Client: The target is a TfoX N-terminal domain-containing protein. The site spans strands, neighbouring loops and a basic C-terminal tail.

Target sequence: MAKRSRDDVLKIYDRLIAGTTGFERKGKTTPYTSINGNMCSFVDPDGQLCLRFSDTDLATFQERFAAPPVLQYGRVMKGYAAVPEALLNDEPALAGWFERMVANARALKPKPTKRKRVN

Starting minibinder: SLDERFEALLDYPPIFREFWDQDSDLRTLLEIARAMRARARDPEDRRKTEELIRLLRALIERNERERREYEREHGRGRGRDRD

Co-folded model of the target and the binder:
């Protein structure tokens, strides 16, 4: 079984995004999506598709797929799970999880446009 | 200001904003920004990440300077009876 290239992961990602109303892929080095200023998905340089879930959906996803924590630059990305190869091979099932990710992202509080003093 | 210039770069790159929103301290953010610079392939991404690093260093130094000032004004009198 051949390991899926990053370009192939991006094609799957683009299909999922196209199926989601009002959604578009952003970014150059790290393709990603966001809703109301909250990032909710991305594809890392190694070709890992990462989705942000509610605490409940994250726990279910991690248990069902034995998914490890997502790390970027040596740090845990809280709330994120990596999509395993088995799920990349089952796009109807993946689309269901993608919809759960979108639903969570739409429920998150919008990020403010300005901040106070940085400390 | 430093704060405004930093805020202008928070949405770039987007993974950096995620760590900022999770309350990582400035020194941790500096380590992350350095790692991002090493992996940035787009010239614009690299340039913005380099500016982010410069701003983080300036913010850290400002915090250290203000901490030293506060300690000079308030923290040196531990054994002093004022009341």
């Amino acid at each position: 079984m051949a390991k899926r290239s990053r370009d192939d992961v991006l094609k799957i990602y683009d299909r999922l995004i196209a199926g989601t109303t009002g959604f578009e892929r952003k970014g150059k080095t790290t393709p990603y999506t966001s809703i109301n200023g909250n990032m909710c998905s991305f594809v890392d340089p190694d070709g890992q598709l990462c989705l942000r879930f509610s605490d409940t959906d994250l726990a279910t996803f991690q248990e069902r797929f034995a998914a490890p924590p997502v790390l970027q630059y040596g740090r845990v990305m809280k709330g994120y799970a990596a999509v395993p190869e088995a799920l990349l091979n089952d796009e109807p099932a993946l689309a269901g999880w993608f919809e759960r990710m979108v639903a969570n992202a739409r429920a998150l509080k919008p990020k403010p446009t300005k901040r106070k003093r940085v400390n | 200001s430093l704060d405004e210039r930093f805020e202008a770069l928070l949405d770039y790159p987007p993974i950096f904003r995620e760590f900022w929103d999770q309350d990582s301290d400035l020194r941790t953010l500096l380590e992350i920004a350095r790692a991002m610079r090493a992996r940035a392939r787009d010239p614009e991404d690299r340039r913005k990440t380099e500016e982010l690093i410069r701003l983080l260093r300036a913010l850290i130094e400002r915090n250290e300077r203000e901490r030293r000032e506060y300690e000079r004004e308030h923290g040196r009198g531990r054994g002093r009876d004022r009341d």

Consultant: The structures are computed, so every binding effect here is a prediction, not a measurement. Each mutant is built on and compared with the incumbent, the best binder so far.

Client: Take I15L/E18F/T28V/R39Q. Binder I15 nestles among target T30, F42, Q72, Y73 and M77, and T28 touches target R75. E18 and R39 form salt bridges with target R52 and D46, respectively. Is this mutant predicted to hold on more tightly?

Consultant: Seemingly not; its modelled grip stays similar. L15 and V28 keep the old contacts, and F18 lies against target M39, M77 and Y80. Both salt bridges go, perhaps offset by nonpolar packing.

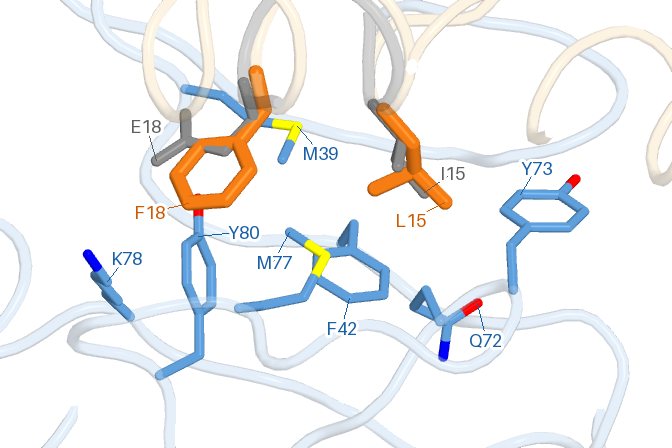
I15L and E18F near target M39, F42, Y73, M77 and Y80, with old side chains gray, new ones orange and target residues blue. The close-ups each come from a single predicted structure, whose polar contacts are dashed; the text counts only contacts that most of the models share.

Client: Binder L59, R62 and E66 hold the target's tail at R117 and V118, while R41 grazes target T29. Does R41G/L59M/R62P/E66D weaken predicted binding?

Consultant: No, it looks unaffected. Those tail contacts vanish, along with some from binder D3 and F6, suggesting that this design can spare part of its hold on the tail.

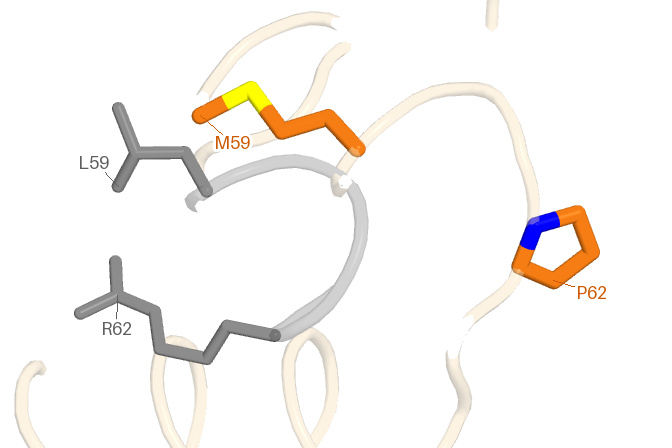
R62P and L59M, with the old binder laid onto the new pose and no target residue close enough to draw.

Client: Binder D11 has no steady partner, R17 sits near the like charge of target R115, and E18 pairs with target R52. Does D11E/R17N/E18D reduce computed affinity?

Consultant: Yes, it is predicted to fall sharply. No reliable pose emerges, so contacts cannot explain the loss.

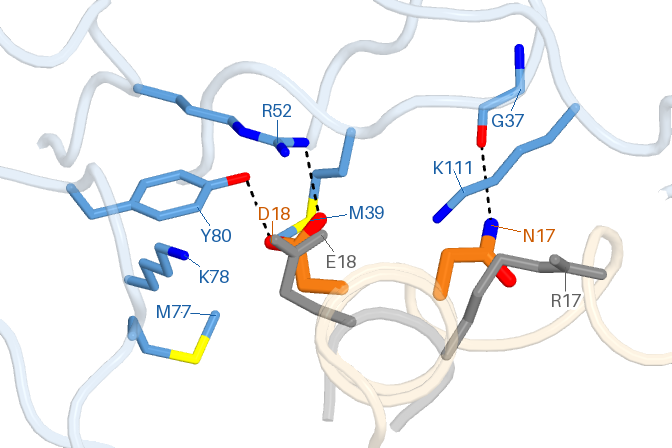
E18D and R17N beside target M39, R52, Y80 and K111.

Client: Binder L26 touches target N119, M36 touches target Y73, and R39 pairs with target D46. After L26K/M36I/R39K, is the design expected to bind worse than the incumbent?

Consultant: No, it is modelled to bind about the same. K26 hydrogen-bonds to the target's N119 backbone and I36 still meets target Y73. K39 loses the salt bridge, which again seems dispensable.

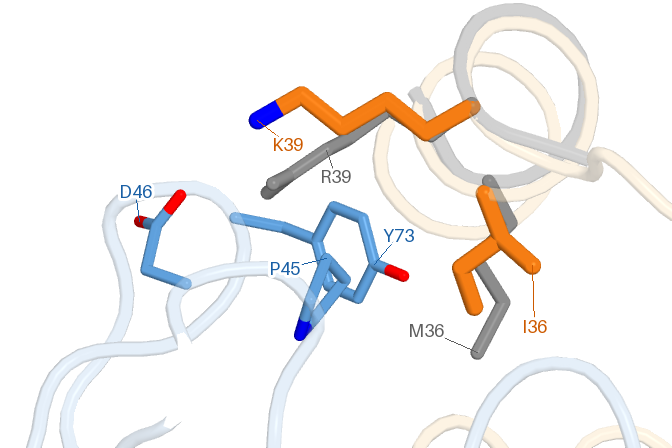
R39K and M36I beside target P45, D46 and Y73.

Client: Consider E18F/T28D/R39Q/L59F. Binder E18 and R39 pair with target R52 and D46, while T28 and L59 touch target R75 and V118. In predicted binding, is it an improvement or a regression?

Consultant: A large predicted improvement, and it becomes the incumbent. F18 rests on target M39, R52, M77 and Y80, D28 forms a salt bridge with target R75, and Q39 and F59 touch target Y73 and V118. An aromatic ring plausibly suits the methionine-rich patch, as an acid suits arginine. Yet E18F and R39Q appeared earlier without a gain, so no single substitution earns the credit.

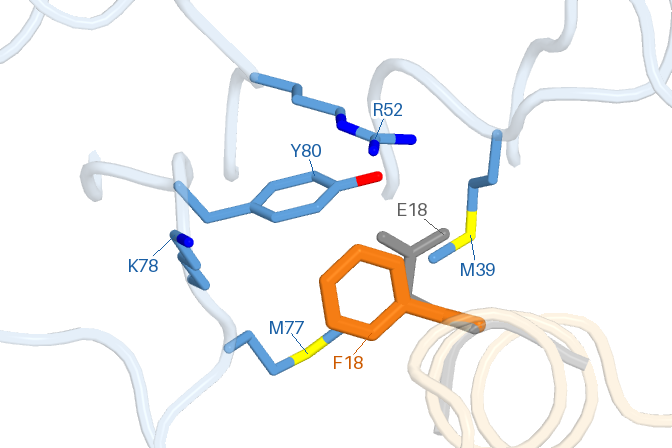
E18F among target M39, R52, M77 and Y80.

Client: Binder I15 occupies the pocket around target T30 and F42, W20 leans on target V118, and E64 has no steady partner. Is I15L/W20F/E64D predicted to hold on more tightly?

Consultant: Seemingly not; its modelled grip loosens greatly. L15 loses target T30, F20 only skims target R115 and V118, and D64 stays unengaged. Poorer packing in two places may add up.

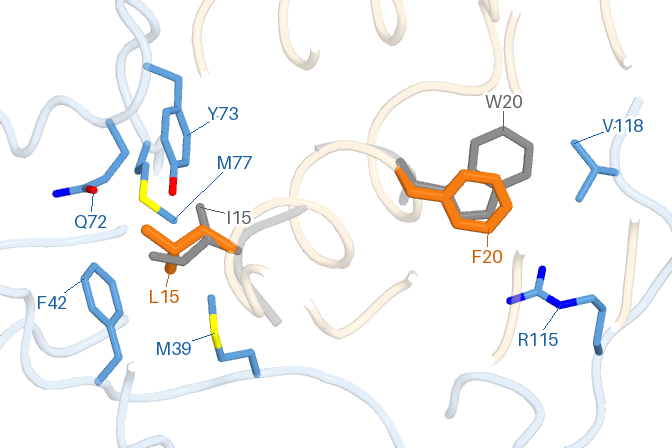
I15L and W20F with target F42, Y73, M77, R115 and V118.

Client: Alongside I15 in its pocket, binder F19 covers target R75 and M77, L26 meets the target's tail, and A35 touches target Y73. Does I15L/F19L/L26Y/A35E weaken predicted binding?

Consultant: Yes, severely, and the computed pose is too uncertain to interpret. Reshaping neighbouring binder residues 15 and 19 could spoil the fit, but that is conjecture.

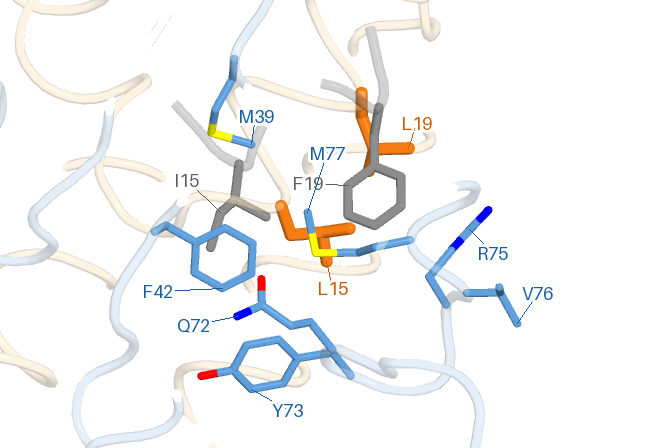
I15L and F19L near target F42, Y73, R75 and M77.

Client: Binder P13 makes no lasting contact, W20 leans on target V118, and A35 on target Y73. Does P13F/W20F/A35E reduce computed affinity?

Consultant: No, it raises predicted affinity, and this mutant becomes the incumbent. F20 lies against target R115 and V118, while E35 keeps target Y73 and pairs with R75. F13 stays off the target, and binder E44 gains a salt bridge to target K28. Better charge matching may help, though no substitution is isolated.

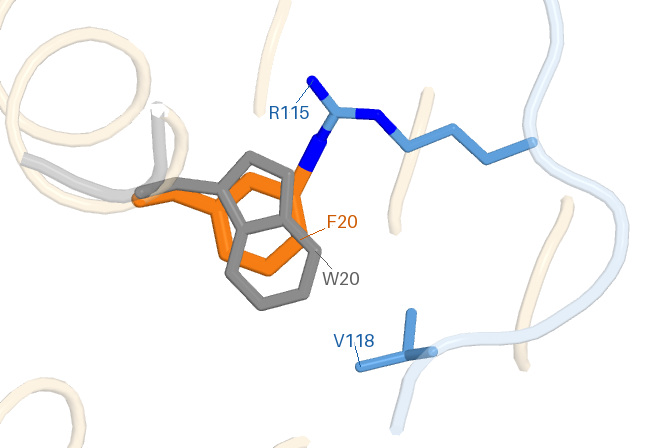
W20F beside target R115 and V118.

Client: Binder F6 touches target V118, F19 covers target R75 and M77, and D21 and E44 pair with target R115 and K28. Is F6Y/F19I/D21A/E44G predicted to hold on more tightly?

Consultant: Seemingly not; its computed grip is far looser. Y6 keeps its contact, but both salt bridges disappear, I19 loses target R75, and binder F18 slips off target M77 and Y80. Lost charge pairing and disturbed aromatic packing probably both contribute.

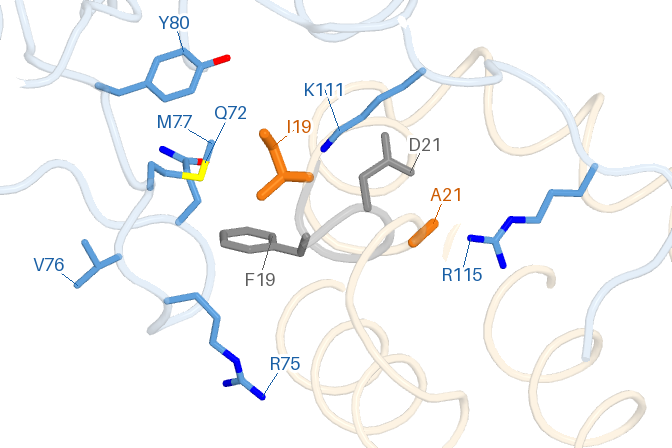
F19I and D21A with target R75, M77, K111 and R115.

Client: Binder D3 hydrogen-bonds to the target's V118 backbone, Q22 grazes target K78, and I32 lies against target Y73 and R75. Does D3E/Q22E/I32E leave a worse predicted binder than the incumbent?

Consultant: Yes, it is expected to bind far worse. E3 loses the hydrogen bond and E22 finds no steady partner. E32 pairs with target R75, but both it and binder E35 lose target Y73. Another salt bridge apparently cannot replace the lost packing and backbone bond.

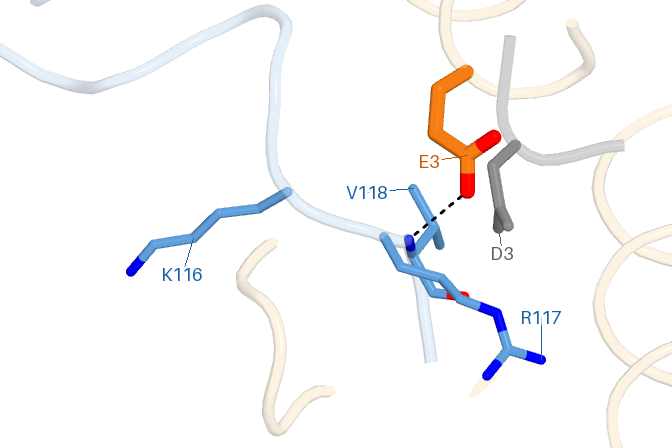
D3E beside target K116, R117 and V118.

Client: Binder E7 touches target R115, Y12 grazes target K28, and both I15 and M36 meet target Y73. In predicted binding, is E7Y/Y12Q/I15L/M36W an improvement or a regression?

Consultant: A large predicted regression. Y7 gains a hydrogen bond to the target's K116 backbone and W36 retains target Y73, but L15 loses that tyrosine. Binder Q12 and E44 also let go of target K28. Leucine's different branching may fit the pocket less dependably.

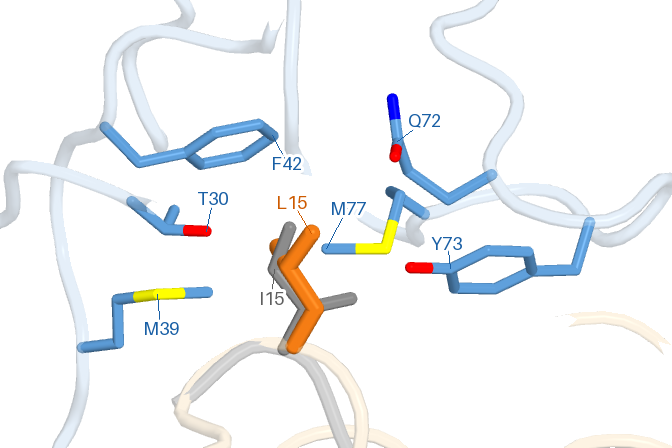
I15L among target T30, F42, Q72, Y73 and M77.

Client: Binder I15 fills the pocket, D28 and E35 both pair with target R75, and N63 brushes target N119. Is I15L/D28T/E35R/N63Q predicted to hold on more tightly?

Consultant: Seemingly not; its modelled grip loosens. T28 still touches target R75 and R35 hydrogen-bonds to the target's Y73 backbone, but both salt bridges are gone. L15 loses target T30, while Q63 changes little. Either the reduced negative charge or the altered pocket fit could be responsible.

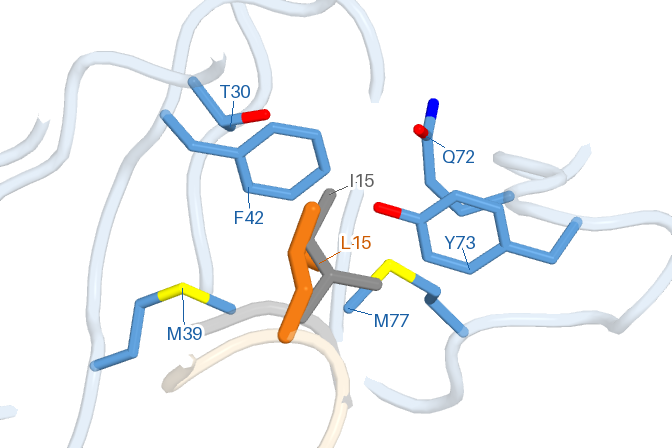
I15L with target T30, M39, F42 and Y73.

Client: Binder F6 touches target V118, and F19 covers target R75 and M77. D45 hydrogen-bonds to target T29, and R62 to the target's V118 backbone. Does F6W/F19L/D45H/R62Q weaken predicted binding?

Consultant: Yes, the predicted loss is large. With no trustworthy pose the cause stays open, although replacing F19 has accompanied steep losses before.

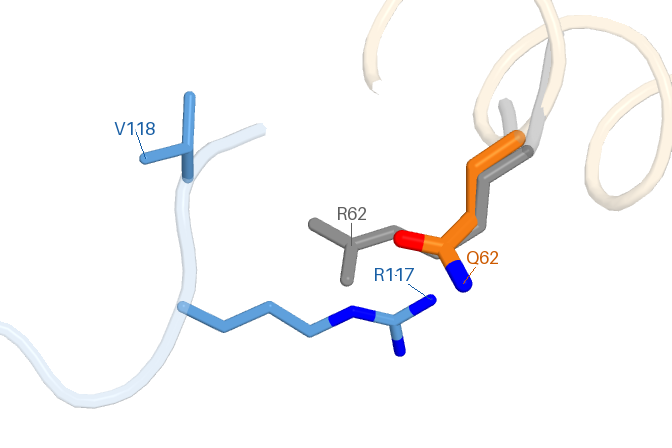
R62Q near target R117 and V118, with the mutant laid onto the earlier design's pose.

Client: Binder F6 touches target V118, D11 grazes target Y32, and E35 meets target Y73 and R75. Does F6W/D11W/E35L reduce computed affinity?

Consultant: No, predicted affinity stays about where it is. Both tryptophans keep the old contacts. L35 retains target Y73 without the salt bridge, which suggests that a charge is optional here.

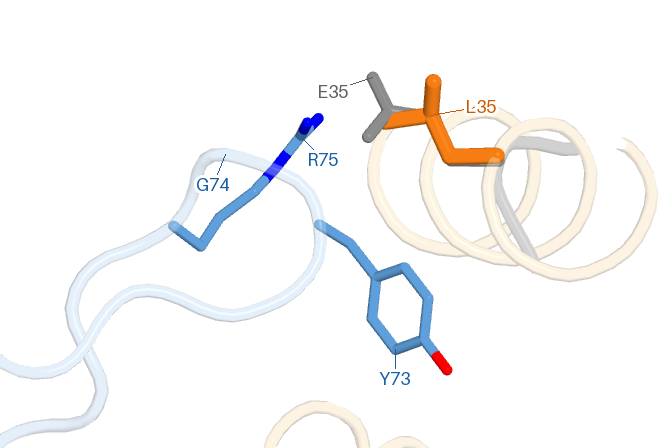
E35L beside target Y73, G74 and R75.

Client: Binder F20 and F59 flank target V118, D28 pairs with target R75, and Q39 touches target Y73. After F20W/D28E/Q39R/F59L, is the design expected to bind worse than the incumbent?

Consultant: No, it is modelled to bind about the same. Each new residue keeps those partners, with E28 preserving the salt bridge. Three substitutions restore starting residues, so positions 20, 39 and 59 appear to allow some choice.

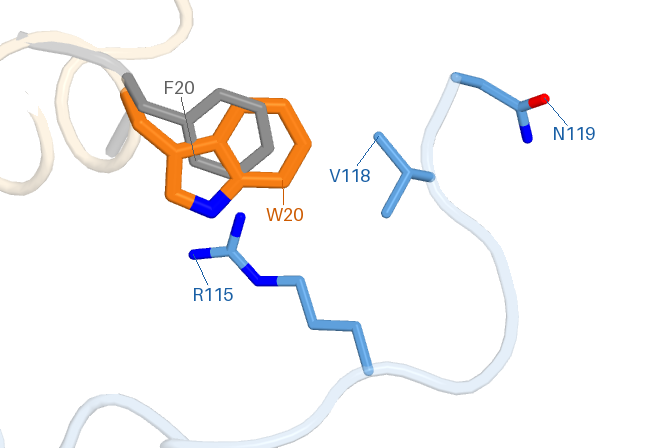
F20W beside target R115, V118 and N119.

Client: Binder F18 rests on target M39, R52, M77 and Y80, D21 pairs with target R115, and I32 meets target Y73 and R75. In predicted binding, is F18D/D21E/I32L an improvement or a regression?

Consultant: Neither; it is predicted to perform on par. L32 preserves its packing, as a similar nonpolar residue might. However, D18 keeps only the target methionines, and binder E21 and D28 lack the earlier salt bridges. The contacts do not explain why this costs so little.

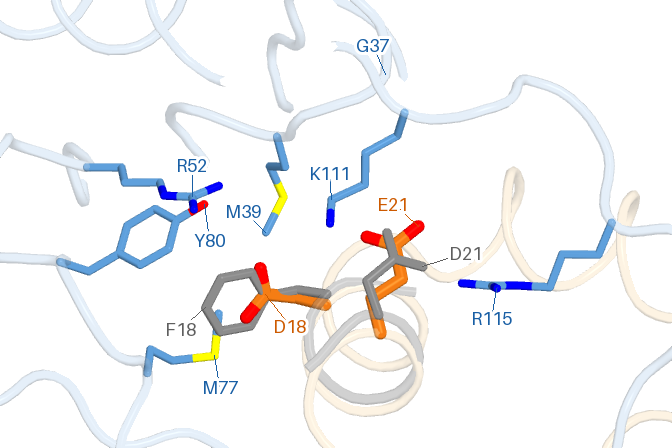
F18D and D21E with target M39, R52, M77, K111 and R115.

Client: Binder A8 has no steady partner, F20 lies against target R115 and V118, and E35 meets target Y73 and R75. Is A8E/F20Y/E35A predicted to hold on more tightly?

Consultant: Seemingly not; its computed grip stays similar. E8 remains unengaged, Y20 merely brushes target V118, and A35 keeps target Y73. A new salt bridge from binder E7 to target R115 may offset the losses.

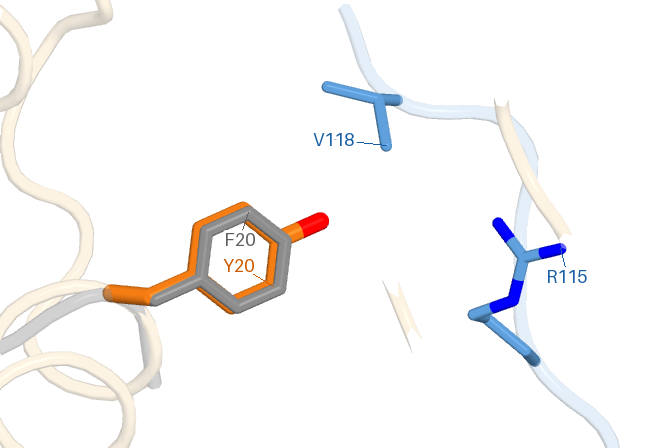
F20Y beside target R115 and V118.

Client: Binder I15 fills the pocket, F19 covers target R75 and M77, and R62 holds target R117 and V118. Does I15R/F19I/R62L weaken predicted binding?

Consultant: Yes, it is predicted to be far weaker. R15 hydrogen-bonds to target T30, Q72 and Y73, and I19 keeps its partners, but L62 leaves the tail and binder D3 loses its backbone bond. Burying a charge in a largely nonpolar pocket may cost more than hydrogen bonds repay.

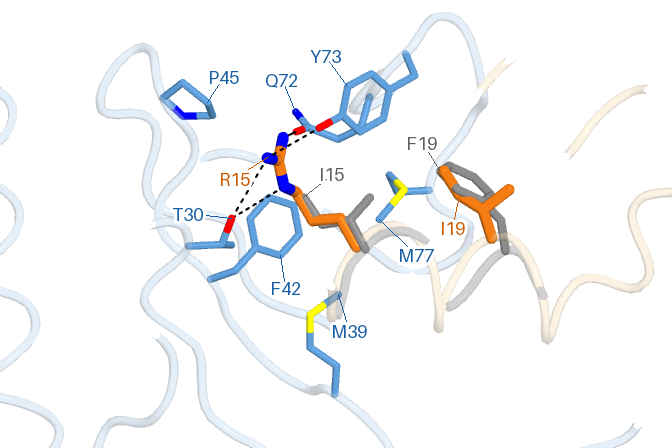
I15R and F19I among target T30, F42, Q72, Y73 and M77.

Client: Binder D3 and R62 both hydrogen-bond to the target's V118 backbone, M36 touches target Y73, and D45 bonds to target T29. Does D3Y/M36I/D45N/R62W reduce computed affinity?

Consultant: Yes, predicted affinity drops steeply. I36 and N45 keep their contacts, but Y3 bonds to the target's K116 backbone instead, W62 disengages, and binder E66 loses its salt bridge to target R117. A looser tail may contribute, though the R62P mutant of the starting design tolerates similar losses, so the bulky replacements or their context may matter.

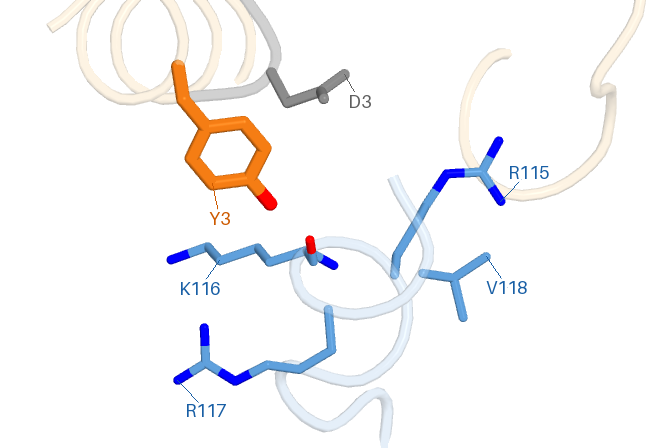
D3Y beside target R115, K116, R117 and V118.

Client: Which design comes out best overall?

Consultant: The one carrying E18F/T28D/R39Q/L59F and P13F/W20F/A35E. It is predicted to bind far better than the start, with a confidently modelled interface.

Its sequence: SLDERFEALLDYFPIFRFFFDQDSDLRDLLEIAREMRAQARDPEDRRKTEELIRLLRAFIERNERERREYEREHGRGRGRDRD

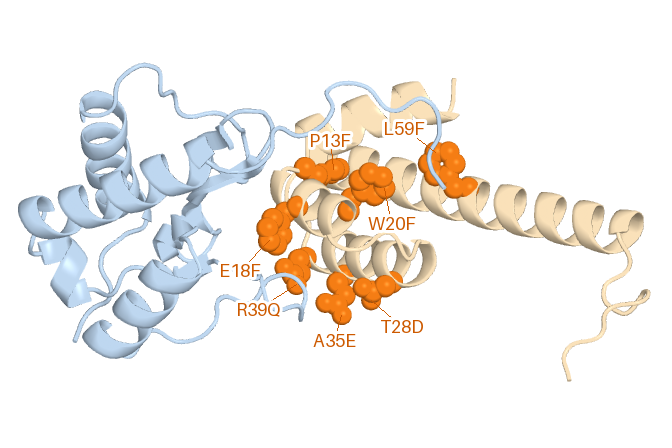
The whole final complex, with the target pale blue, the binder pale orange and side chains that differ from the start as orange spheres.

Client: What does this target want from a binder?

Consultant: The predictions favor a nonpolar centre on the binder's second helix: I15 in the pocket formed by target T30, F42, Q72, Y73 and M77, and F19 across target R75 and M77. Beside them, isoleucine or leucine at binder position 32 suits target Y73, and F18 suits the patch around target M39, though one mutant tolerates aspartate there.

Around that centre they favor acids facing the target's basic residues, with binder 28 near target R75, 21 near target K111 and R115, and 44 near target K28. Binder D3 and R62 hold the tail's backbone, while large nonpolar side chains at 6, 20 and 59 surround target V118. Binder positions 35 and 39 accept varied chemistry.

Because the substitutions come in groups, the warnings are inferences. The predictions disfavor replacing F19, putting a charge at 15 or 32, and placing bulky aromatics at both 3 and 62. Even the conservative I15L usually accompanies a predicted loss.